Designing a minibinder for SPRY domain-containing protein 4-like

The target is SPRY domain-containing protein 4-like from placental mammals, possibly a single domain of it.

Target sequence: LEKWREWAVVLADTVVTSGRHYWEVTVKRSQQFRIGVADVDISRDSCIGVDDRSWVFTYAQRKWHTMLVKEKTPVEGIGQPEKVGLLLDYEAQKLSLVDVSRIAVVHTLPSDFRGPVVPAFALWDGELLTHSGLEVPEGL

The site includes a helix near the target's N-terminus, strands around V10 and L128, and nearby loops. The minibinder has 74 residues.

Starting design: GDDDDADLPPGTTRIRRRKSRDGVYQRATRTVTFPDGSVVRLAEEASGADPGFFSRFQRRFDRLYREELRRQRQ

All structures and binding effects here are computed, and none has been measured. Each round mutates the best design so far and is compared with it.

Round 1 tries R30H. On the binder's second strand, R30 forms a salt bridge with target D13 and a hydrogen bond to the target's L11 backbone. Is R30H predicted to be good or bad for binding? Bad. Histidine only grazes D13, probably because it is too short and too weakly charged to replace arginine in this pose.

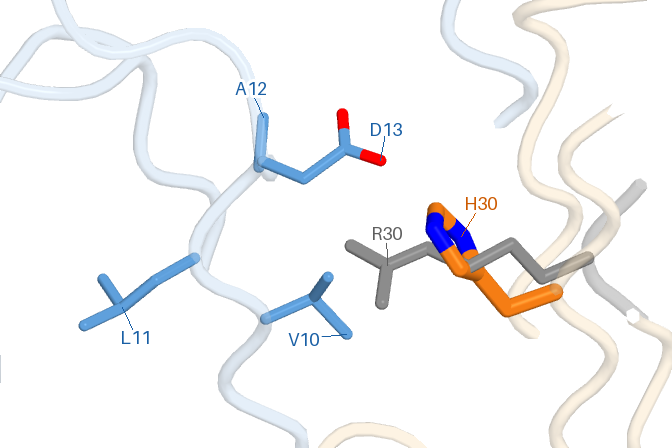
R30H near target L11 and D13, with the old side chain gray, the new one orange and target residues blue. Only one of the repeated predictions is pictured each time, with dashes for its possible hydrogen bonds; the text counts only contacts that most of the models share.

Round 2 combines K19M on the first strand with S55T and F61A in the helix. The old residues brush target W124, W4 and D13, respectively. Can you tell whether the modelled binder becomes less sticky? It stays about equally sticky. M19 rests against W124, T55 skims target W4 and R44, and A61 has no lasting contact.

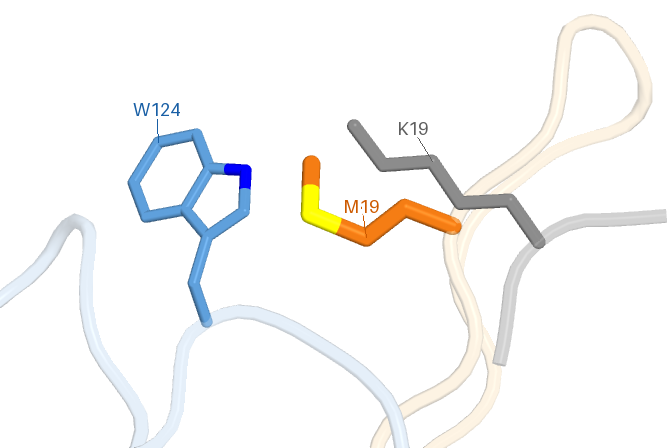
K19M beside target W124.

Round 3 tries Q58R. Helix residue Q58 lies against target V10 and hydrogen-bonds to the target's L11 backbone. Does Q58R compromise predicted recognition? Yes. No reliable pose emerges, so contacts cannot explain the loss.

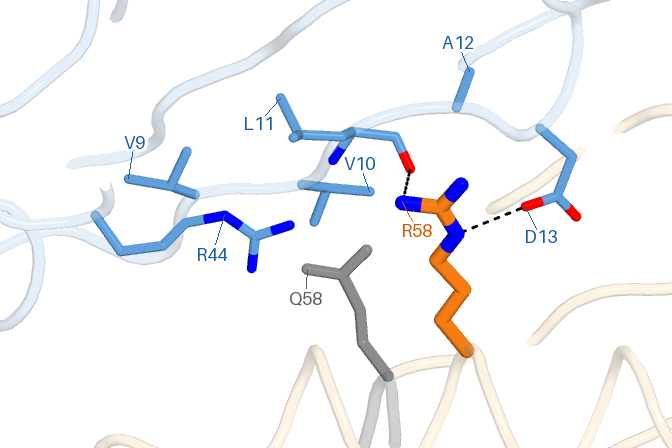
Q58R with target V10, L11 and R44.

Round 4 tries Q58G at the same contact with target V10 and L11. Good or bad for predicted binding? Bad, and the pose is again uncertain. Glycine may suffer from losing the side chain and loosening the helix.

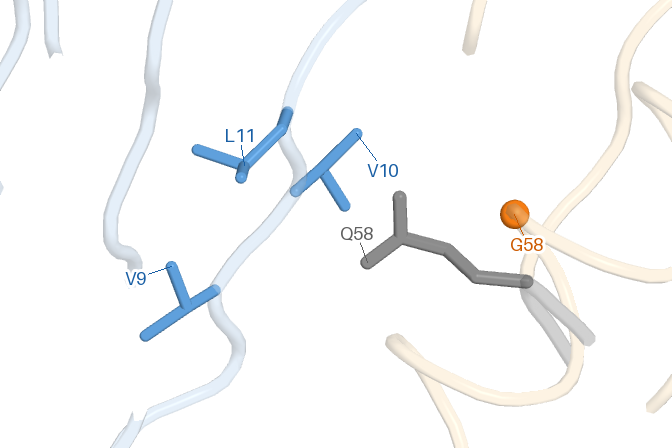
Q58G with target V9, V10 and L11.

Round 5 combines R14Q, R17K and Q58Y. R14 pairs with target E127 and touches L129, R17 bonds to the target backbone at E6 and G126, and Q58 meets target V10 and L11. Is this variant expected to be less sticky? Yes. Its placement is unreliable, and no single mutation can be blamed.

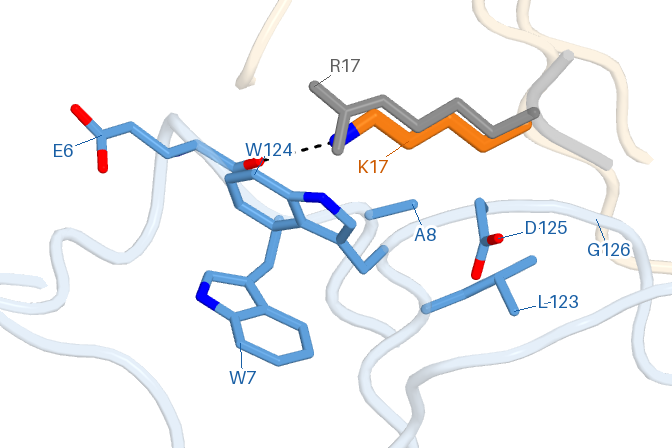
R17K with target E6, W124 and G126.

Round 6 tries I15K. On the first strand, I15 nestles against target V10, L123 and L128 and pairs backbones with L128. Does I15K compromise modelled recognition? Yes, severely. No trustworthy pose is found, but burying a charge in this hydrophobic patch is a likely cause.

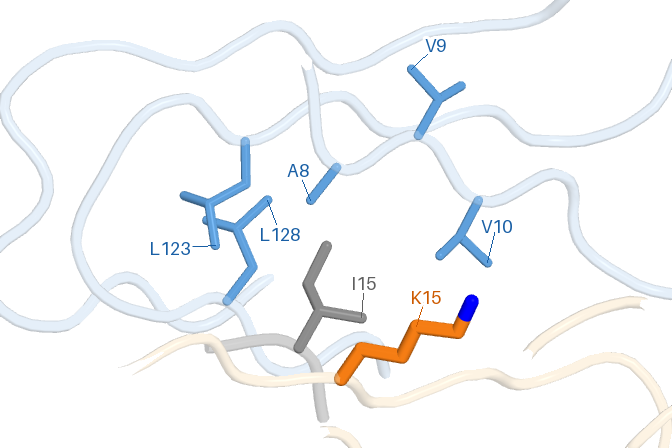
I15K laid onto the earlier design's pose, near target V10, L123 and L128.

Round 7 tries R17Y, replacing the first-strand arginine that bonds to the target backbone at E6 and G126. Good or bad for predicted binding? Very good, and this becomes the best design so far. Y17 keeps the G126 backbone bond and lies against target A8, where a ring plausibly suits the nonpolar surface. The pose shifts, adding hydrogen bonds from binder T13, K19 and Y65 to target T130, E6 and D13, while Q58 loses its bond to L11.

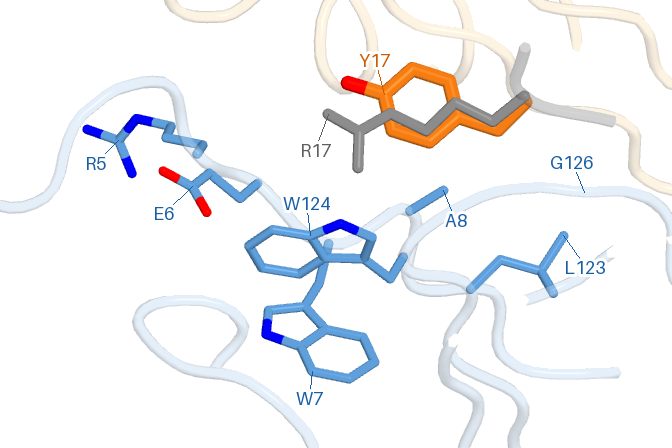
R17Y with target E6, A8 and G126.

Round 8 tries Q58R on this new design, where Q58 only brushes target V10. Does the modelled binder become less sticky? Yes. R58 bonds to the target's V9 backbone but comes close to target R44, and repulsion may outweigh that bond.

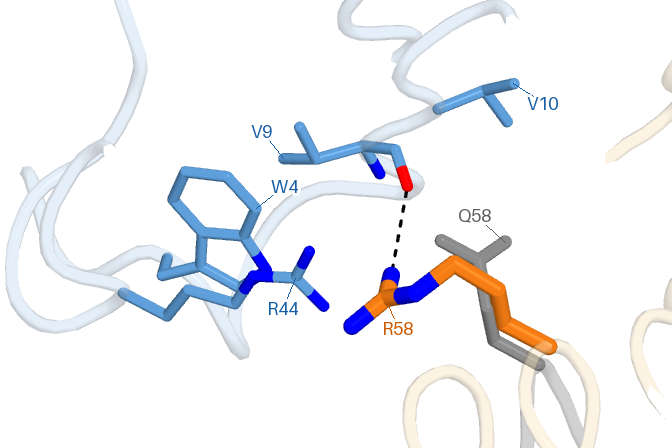
Q58R with target V9, V10 and R44.

Round 9 tries F54Y. Helix residue F54 rests on target A8 and V10. Does F54Y compromise predicted recognition? No, recognition improves, and the mutation is kept. Y54 still touches A8, while binder T12 gains a hydrogen bond to target H131 and I15 reaches target F121. The hydroxyl has no evident partner, so the benefit may be indirect.

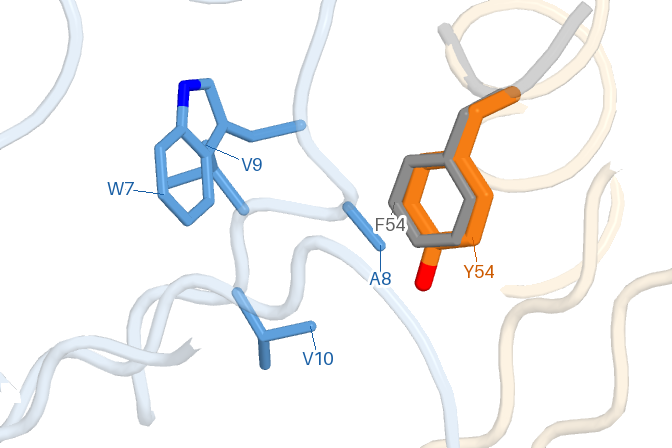
F54Y with target A8 and V10.

Round 10 combines G11N, V24D and Q58R. Loop residue G11 bonds through its backbone to target S132, loop residue V24 has no regular partner, and Q58 now bonds to the target's V9 backbone. Good or bad for predicted binding? Good, and all three are carried forward. N11 keeps the S132 bonds and D24 remains free. In a shifted pose, R58 lies along target R5 and bonds to the target backbone at W4, W7, R44 and S46. Q58R alone scored as a setback twice, so its value may depend on context, and the gain belongs to the set.

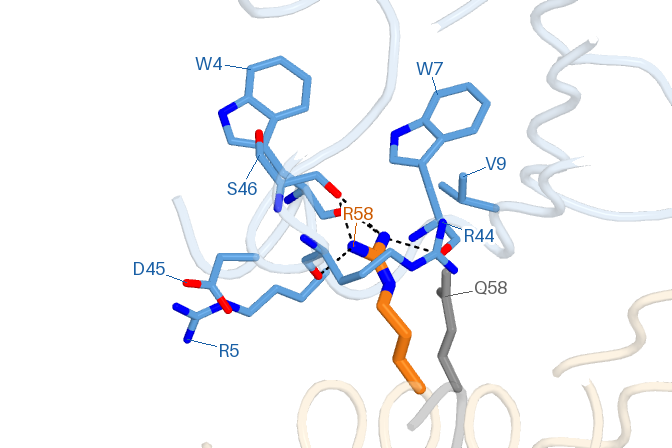
Q58R with target W4, R5, W7, R44 and S46, the old binder laid onto the new pose.

Round 11 tries Y54W. Y54 now sits against target E6. Is the variant expected to be less sticky? No, about equally sticky, so tyrosine stays. W54 spreads across target E2, R5 and E6 and makes a backbone bond to E2, without evident benefit.

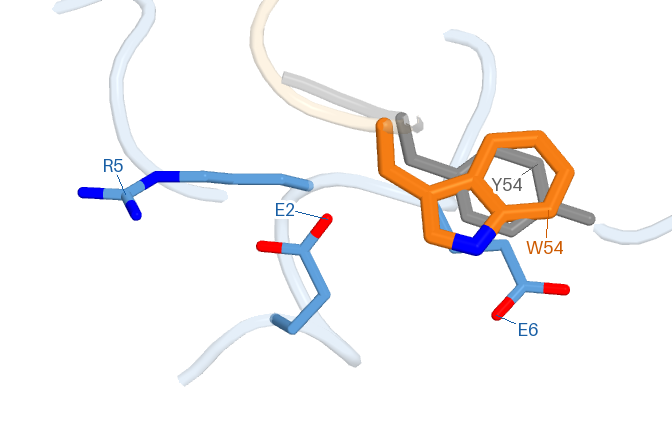
Y54W with target E2, R5 and E6.

Round 12 combines R30Q, P51A and L69F. R30 now touches target A8, bonds to the target's V9 backbone and lies near R44. Loop residue P51 grazes target E2, and helix residue L69 rests on target D13. Do these mutations compromise modelled recognition? Yes. Q30, A51 and F69 only skim target V10, E6 and D13, respectively. The pose shifts, pulling binder I15 from target F121 and Y17 from L123, which may explain the loss.

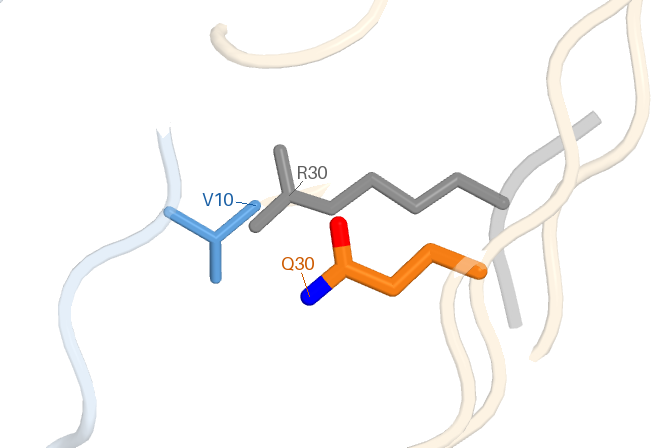
R30Q near target V10, the old binder laid onto the new pose.

Round 13 tries S55D. Helix residue S55 hydrogen-bonds to target R5. Good or bad for predicted binding? Neither. D55 forms a salt bridge with R5, but binder R58 loses its bonds to target W4, W7 and S46, so the effects may cancel.

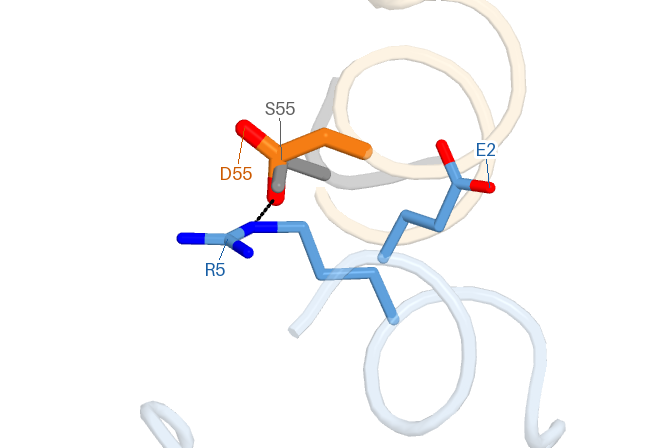
S55D with target E2 and R5.

Round 14 combines T13Y, R16Y and Y17N on the first strand. T13 pairs backbones with target T130, R16 forms a salt bridge with target E127, and Y17 covers target A8, L123 and W124 and bonds to E6 and G126. Does the modelled binder become less sticky? Yes, much less. The pose shifts, although backbone pairing survives. Y13 reaches target V10, Y16 touches E127 without a salt bridge, and N17 bonds to the W124 backbone instead of lying against that residue. Losing the ring at 17 may matter, but it is not tested alone here.

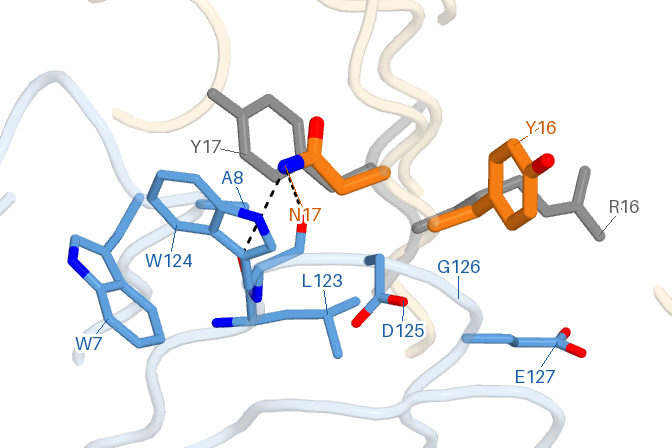
Y17N and R16Y with target A8, L123, W124 and E127.

Round 15 combines L8E, R30E and R58V. Loop residue L8 brushes target L129, R30 meets target A8 and V9, and R58 bonds to the target backbone at W4, W7, R44 and S46. Is predicted recognition compromised? No, it is about the same. E8 approaches the like-charged target E135, E30 keeps the A8 contact, and V58 leans on target E6 and W7. Binder R59 gains a salt bridge with target D45, which may help offset the lost bonds.

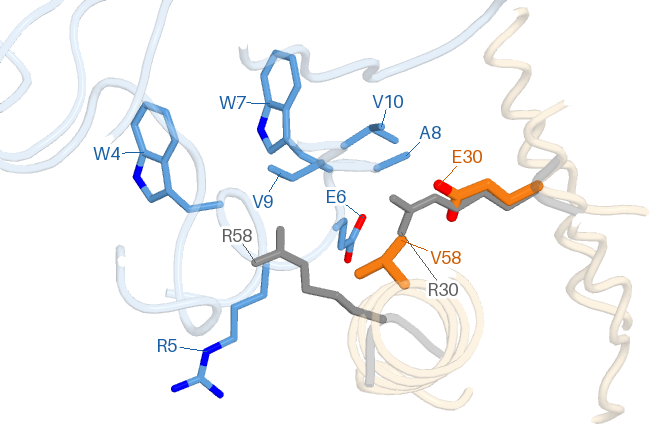
R58V and R30E with target E6, W7 and A8.

Round 16 tries T12S. First-strand residue T12 touches target L129 and H131 and hydrogen-bonds to H131. Good or bad for predicted binding? Neither. Serine keeps the hydrogen bond, suggesting that threonine's methyl group adds little.

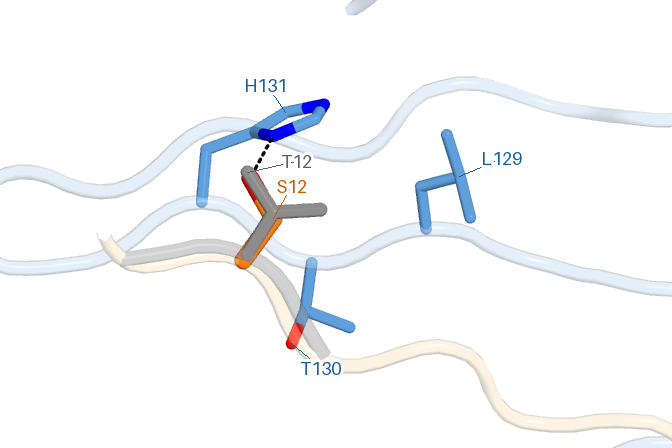
T12S with target L129 and H131.

Round 17 tries R30M, replacing the arginine that meets target A8 and V9 close to target R44. Is this variant expected to be less sticky? No, about equally sticky. Methionine retains the A8 contact, shedding both the V9 bond and the repulsion. Unlike in round 1, there is no D13 salt bridge to lose.

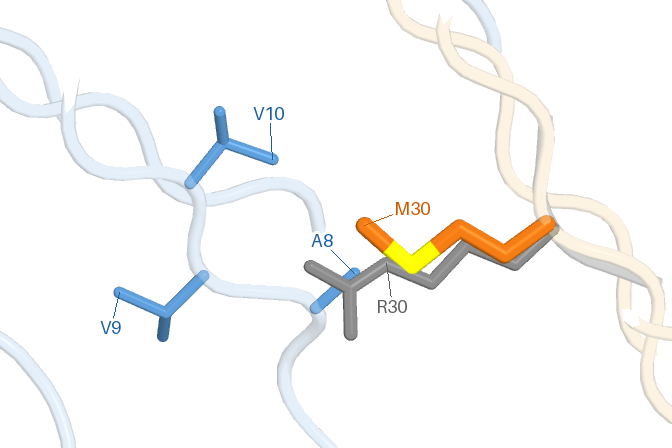
R30M with target A8 and V9.

Round 18 tries Y17F. Y17 covers target A8, L123 and W124 and bonds to the target backbone at E6 and G126. Does Y17F compromise modelled recognition? No, it is essentially unaffected. F17 loses the E6 bond but keeps the other contacts, and binder K19 picks up a bond to E6. The ring appears to matter more than the hydroxyl.

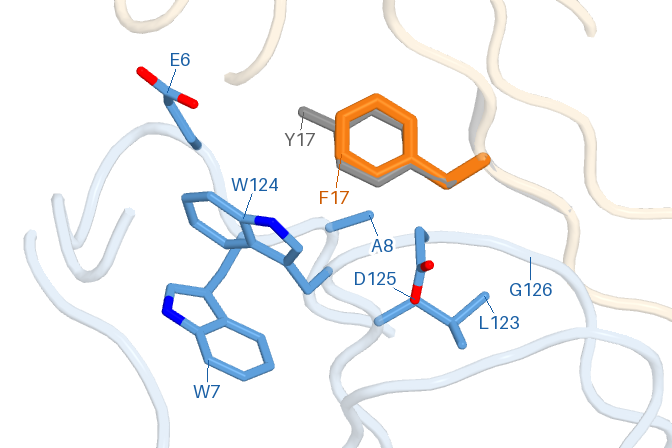
Y17F with target E6, A8, L123 and W124.

The best design overall comes from round 10 and carries G11N, R17Y, V24D, F54Y and Q58R. It is predicted to bind far better than the start, with a confidently modelled interface.

Final design: GDDDDADLPPNTTRIRYRKSRDGDYQRATRTVTFPDGSVVRLAEEASGADPGFYSRFRRRFDRLYREELRRQRQ

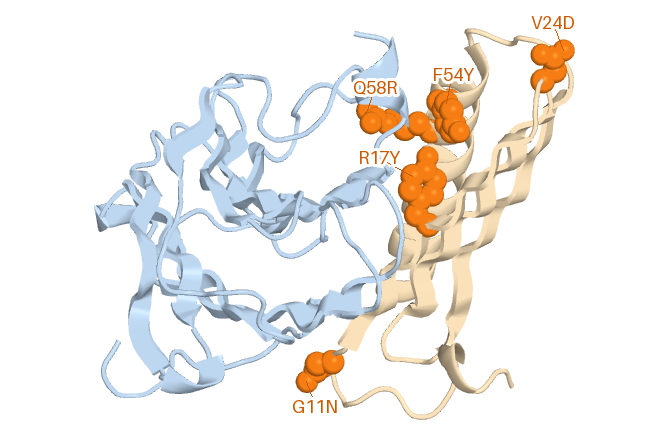
The final complex, with the target pale blue, the binder pale orange and side chains that differ from the start as orange spheres.

The predictions favor a binder strand that pairs with the target backbone at G126, L128, T130 and S132. It wants a hydrophobic residue at binder position 15, against target V10, F121 and L123, and an aromatic ring at 17, over target A8, L123 and W124. Binder R14 and R16 complement target E127, though neither is tested alone, and serine or threonine serves at 12.

On the binder's helix, the predictions favor tyrosine over phenylalanine at 54, with tryptophan doing about as well as tyrosine. Positions 30 and 58 depend on context: in the final pose, 30 tolerates methionine, and 58 can be arginine or, alongside other mutations, valine. They argue against lysine at 15, glycine at 58 in the starting pose, and replacing 13, 16 and 17 together as in round 14. Extra contacts alone do not guarantee better predicted binding.